Antibody swaps against a DUF3000 protein

The target is a DUF3000 domain-containing protein from Corynebacterium: MEVSADLSVLLVTQEWAKSLEALPEELRARGFEPLSIFTLQVAEETSESSPLAQEYRFKSGQWPQGIPVWRLIVNGETTQPLATVASSVADCLPPAASWVGSAEIGFTEMGLGAPAVWRADSGL

The starting antibody Fv has a heavy chain (HC) and a light chain (LC), each numbered sequentially: VH: EVQLVQSGAEVKKPGESLKISCKGSGYTFTDYYIGWVRQMPGKGLEWMGLIDPGNGATEYSPSFQGQVTISADKSITTAYLQWSSLKASDTAMYYCARFKARSRDRTFSWGQGTLVTVSS VL: DIVMTQTPLSSPVTLGQPASISCRSSQSGPQVIYIGPVSWLQQRPGQPPRLLIYEASKRASGVPDRFSGSGAGTDFTLKISRVEAEDVGVYYCMQNALLPYTFGGGTKVEIK

Nothing here is measured in a lab; every structure and every effect is a computed prediction.

What's the likely effect of HC S103H, which replaces a CDR-H3 serine that hydrogen-bonds to target E2? The prediction is a loss in binding. The complex cannot be modelled reliably, so it is only a guess that histidine is too bulky here. The starting design remains the template, the running best on which each round builds.

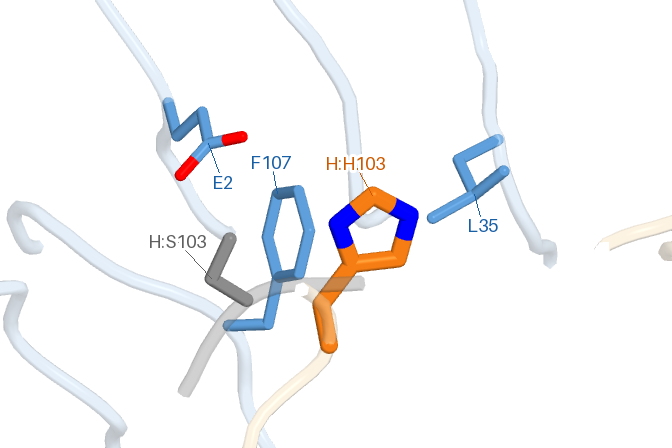
HC S103H is shown with target E2, L35 and F107, the old side chain in gray, the new in orange and the target residues in blue. Throughout, dashed lines are the polar contacts of just the one model drawn; the text follows the consensus of the predictions, so the two can differ.

How does affinity respond to LC I33V with LC P37Q in CDR-L1? The isoleucine rests against target L20, I37 and T39 and pairs backbones with I37, while the proline grazes target L35. Predicted affinity increases, and both swaps enter the template. Valine keeps the isoleucine's contacts, and glutamine brushes target L35, S36 and F107. HC R102 also gains a backbone hydrogen bond to target E109. Removing proline may let the loop settle, but neither swap can be credited alone.

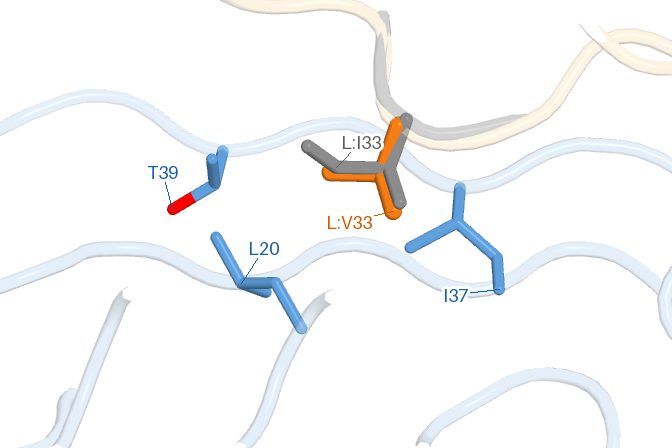
LC I33V is shown with target L20, I37 and T39.

Does binding rise after LC N96V, at a CDR-L3 position with no lasting target contact? Yes, it is predicted to rise, and the swap is kept. Valine makes no steady contact either, though HC R104 now leans on target E2. The contacts don't readily explain the gain, which may come indirectly through loop shape.

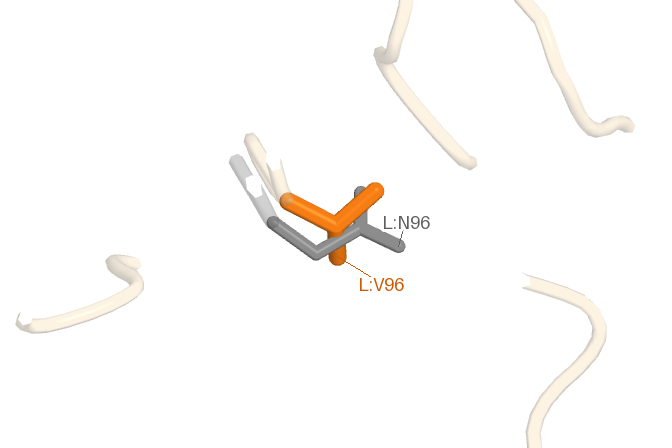
LC N96V is shown, with no target residue near enough to draw.

What should we expect from HC T58S, where the CDR-H2 threonine starts out with a backbone hydrogen bond to target G113? Predicted binding shows no real change, so the template stands. Serine only skims target L112, suggesting that this position contributes little.

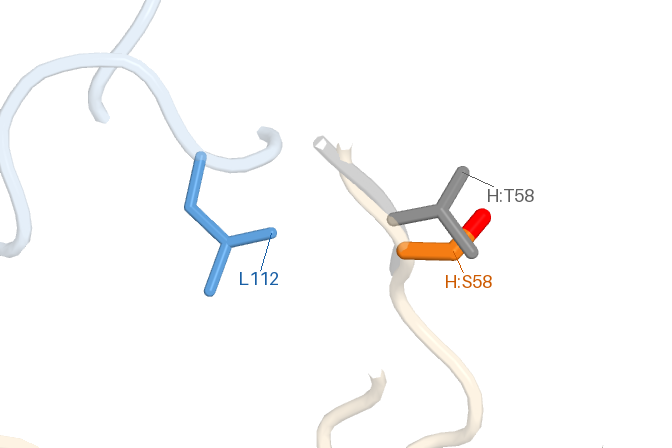
HC T58S is shown with target L112.

What does LC Y34F do to affinity? This CDR-L1 tyrosine lies against target P24, P34, L35 and I37, pairs backbones with I37 and hydrogen-bonds to target R28. There is no discernible predicted effect, and tyrosine stays. Phenylalanine loses the bond to target R28 but preserves the rest, so the ring seems to matter more than its hydroxyl.

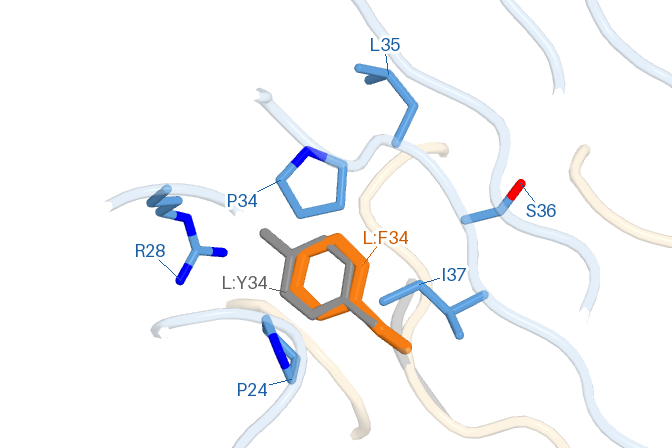
LC Y34F is shown with target P24, R28, P34, L35, S36 and I37.

Does binding rise with LC Q31Y and LC I35F together? In CDR-L1, the glutamine touches target T39 and bonds to its backbone, while the isoleucine hardly reaches target L35. No, modelled binding stays flat, and neither swap is kept. Tyrosine adds contact with target L20, and phenylalanine meets target P24, P34 and L35. However, LC V33 loses target L20, and HC R104 loses its packing against target E2 and its salt bridge to E33, so gains and losses may cancel.

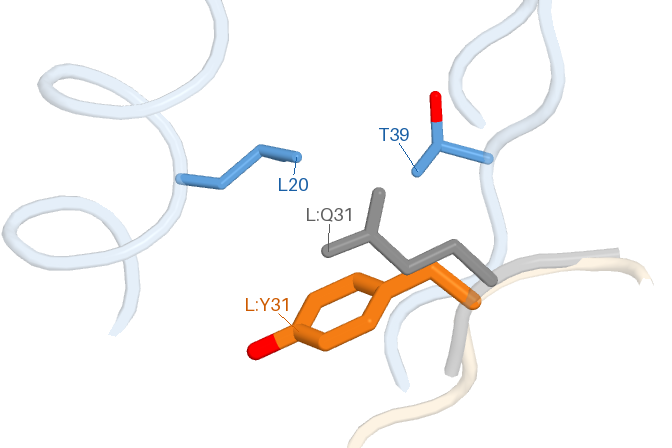
LC Q31Y is shown with target L20 and T39.

What's the likely effect of LC Q37E, which puts a negative charge where glutamine rests on target L35? A loss in binding is predicted, so glutamine stays. Glutamate keeps that contact and adds a hydrogen bond to target S36, but HC R104 parts from target E33, and LC Y34 from target P34. Another acid is probably unwelcome in a region that already holds target E33 and LC E55.

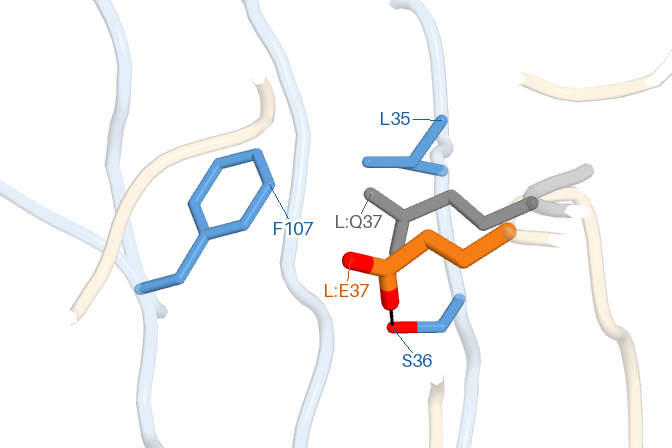
LC Q37E is shown with target L35, S36 and F107.

How does affinity respond to HC R104N with LC L99F? The CDR-H3 arginine forms salt bridges with target E33 and E77 and lies along target E2, L35 and F107; the CDR-L3 leucine touches target L112. Predicted affinity decreases sharply, and the template stands. No dependable structure emerges. Losing a positive charge among glutamates is a plausible cause, but this round cannot separate that from the phenylalanine's added bulk.

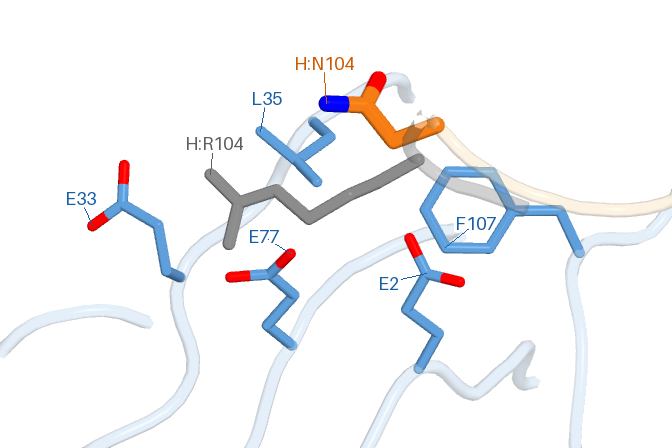
HC R104N is shown with target E2, E33, L35, E77 and F107.

Does binding rise after LC G36K, at a CDR-L1 glycine whose only contact is a backbone hydrogen bond to target L35? Yes, computed binding rises, and lysine joins the template. It keeps that bond, settles against target L35 and forms a salt bridge with target E33, while LC Q37 gains contact with target F107. The positive charge likely complements this acidic patch.

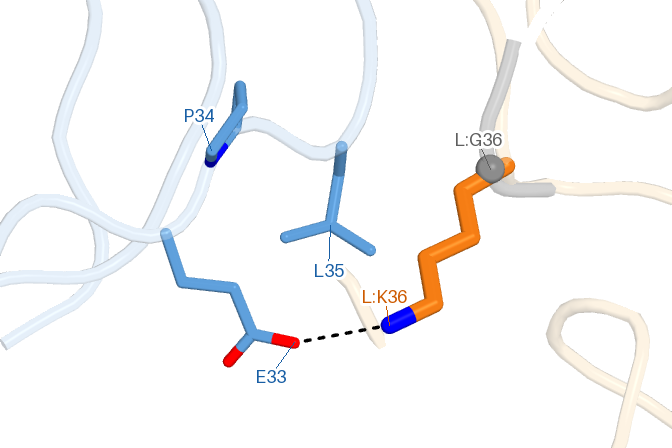
LC G36K is shown with target E33, P34 and L35.

What should we expect from HC R106K with LC Y34I? The CDR-H3 arginine forms a salt bridge with target E109, and the tyrosine engages target P24, R28, P34, L35 and I37. The prediction is a large loss in binding, and both swaps are dropped. Lysine preserves the salt bridge, whereas isoleucine merely brushes target L35 and loses the backbone bond to target I37. That points toward the missing ring, although the pair leaves the cause unproven.

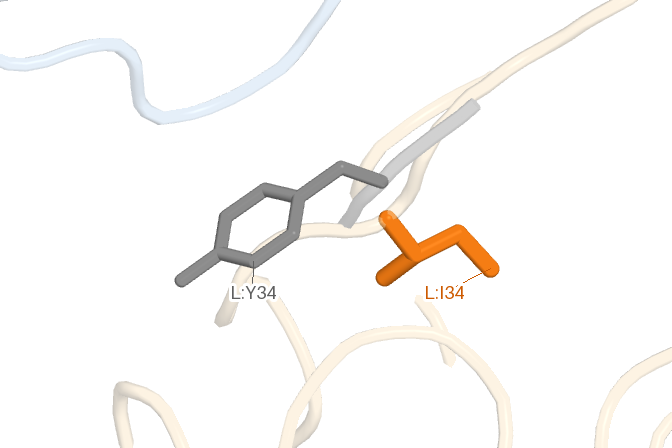
LC Y34I is shown with the old binder overlaid on the new pose and no target residue near enough to draw.

What does LC Y34P alone do to affinity, replacing that same tyrosine with its ring contacts and backbone bond to target I37? Predicted affinity decreases steeply, so tyrosine stays. Proline only grazes target L35 and S36, and neighboring LC V33 loses target L20. Proline has neither an aromatic ring nor a backbone NH, so it probably undermines both the packing and the pairing with the target strand.

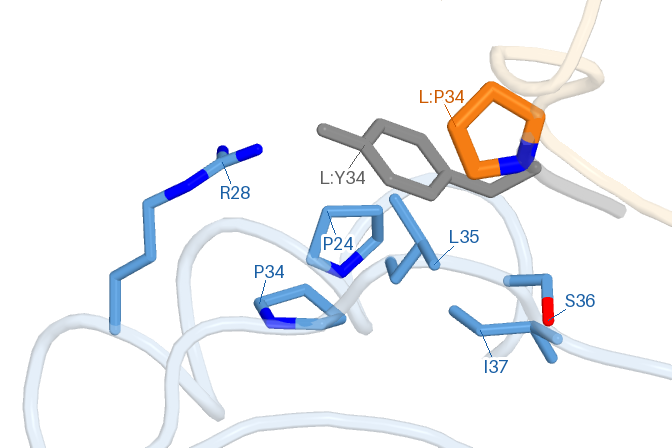
LC Y34P is shown with target P24, R28, P34, L35, S36 and I37.

Does binding rise after HC R104K, at the arginine bridging target E33 and E77? No, it is predicted to stay flat, and the template keeps arginine. Lysine gives up target E33 but holds the bridge to E77 and the contacts with target E2, L35 and F107. A long, positive side chain appears sufficient, at least with LC K36 present.

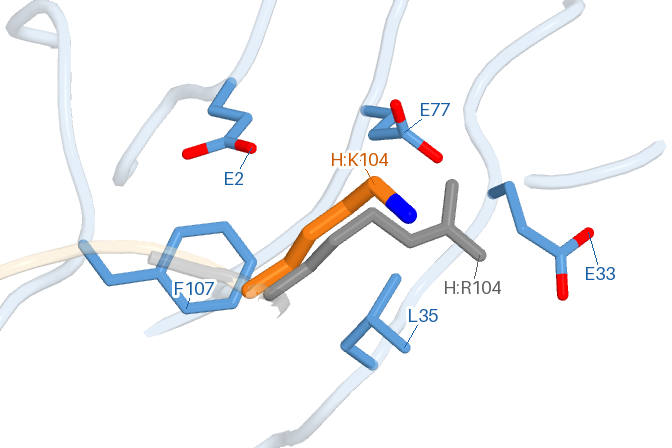
HC R104K is shown with target E2, E33, L35, E77 and F107.

What's the likely effect of HC D105Y, at a CDR-H3 aspartate that scarcely meets target E2? No real change in binding is predicted, and aspartate stays. Tyrosine makes fuller contact with target E2, but a ring against a flexible, charged residue may offer little.

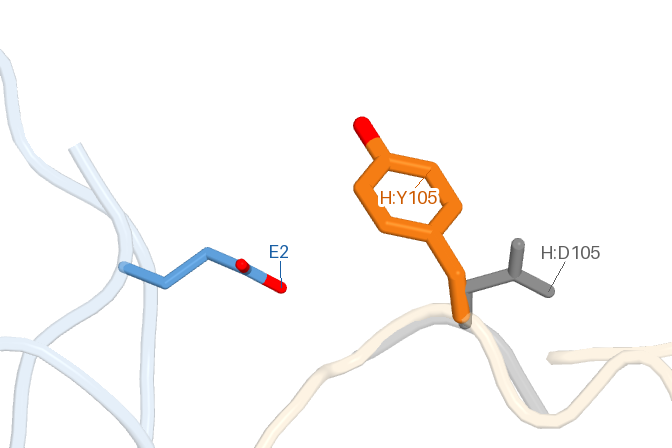
HC D105Y is shown with target E2.

How does affinity respond to LC Q31G, which removes the side chain resting on target T39? Computed affinity shows no discernible shift, and the template stands. Glycine loses the packing but retains the backbone hydrogen bond to target T39. Since glutamine, tyrosine and glycine fare alike, the backbone probably supplies what this position contributes.

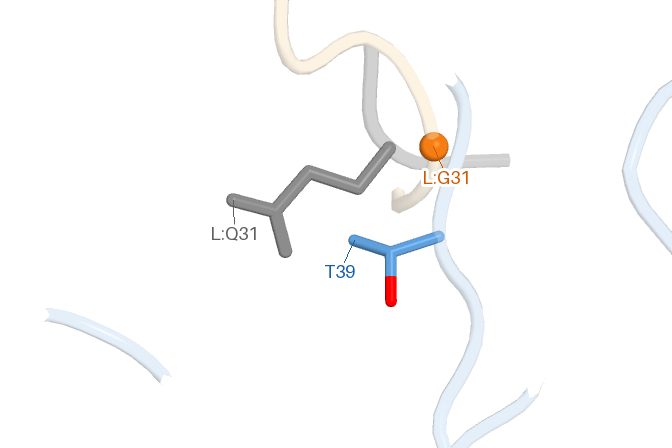
LC Q31G is shown with target T39.

Does binding rise with HC A101H and LC L99H? The CDR-H3 alanine skims target E109, while the leucine touches target G111 and L112 and pairs backbones with target M110. No, predicted binding stays flat, and neither swap is kept. HC H101 remains peripheral. LC H99 keeps the leucine's contacts, adds packing against target E109 and M110, and hydrogen-bonds to E109. The cost of burying polar groups may offset these additions.

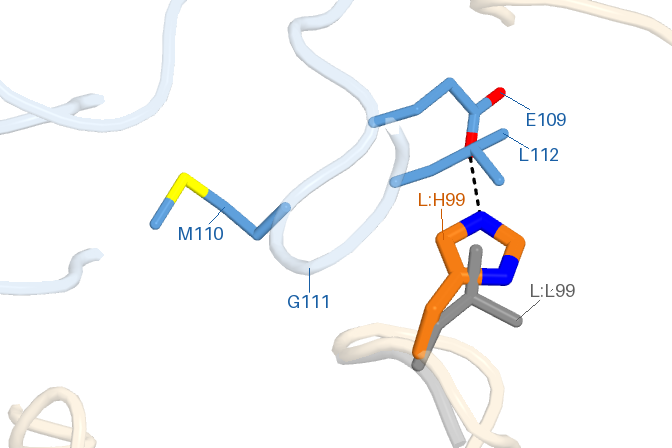
LC L99H is shown with target E109, M110, G111 and L112.

The best design carries LC I33V, G36K, P37Q and N96V with an unchanged HC, and is predicted to bind far better than the start: VH: EVQLVQSGAEVKKPGESLKISCKGSGYTFTDYYIGWVRQMPGKGLEWMGLIDPGNGATEYSPSFQGQVTISADKSITTAYLQWSSLKASDTAMYYCARFKARSRDRTFSWGQGTLVTVSS VL: DIVMTQTPLSSPVTLGQPASISCRSSQSGPQVVYIKQVSWLQQRPGQPPRLLIYEASKRASGVPDRFSGSGAGTDFTLKISRVEAEDVGVYYCMQVALLPYTFGGGTKVEIK

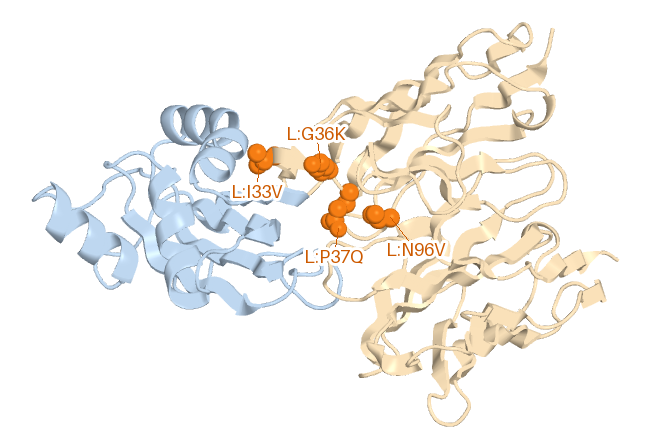
The whole final complex is shown with the target in pale blue, the binder in pale orange and the side chains that differ from the start as orange spheres.

For this target, the predictions favor a CDR-L1 whose backbone pairs with the strand at target L35, I37 and T39, through LC positions 36, 34, 33 and 31. LC 34 does best with an aromatic ring, either tyrosine or phenylalanine, whereas LC 31 accepts very different sizes. Valine at LC 33 and glutamine at LC 37 are favored as a pair, and valine is favored at LC 96 despite making no steady contact.

They also favor positive charges facing the target's glutamates: lysine at LC 36 for target E33, and arginine or lysine at HC 104 for target E77. In the modelled complex, HC R102 and R106 likewise meet target E104 and E109, while HC Y33 and L50 and LC L98 and L99 cover hydrophobic target F38, M110 and L112, though none of these positions is varied alone.

The predictions argue against histidine in place of the small HC S103, glutamate at LC 37 and proline at LC 34. Less certainly, because each comes in a paired swap, they disfavor isoleucine at LC 34 and a short, neutral side chain at HC 104.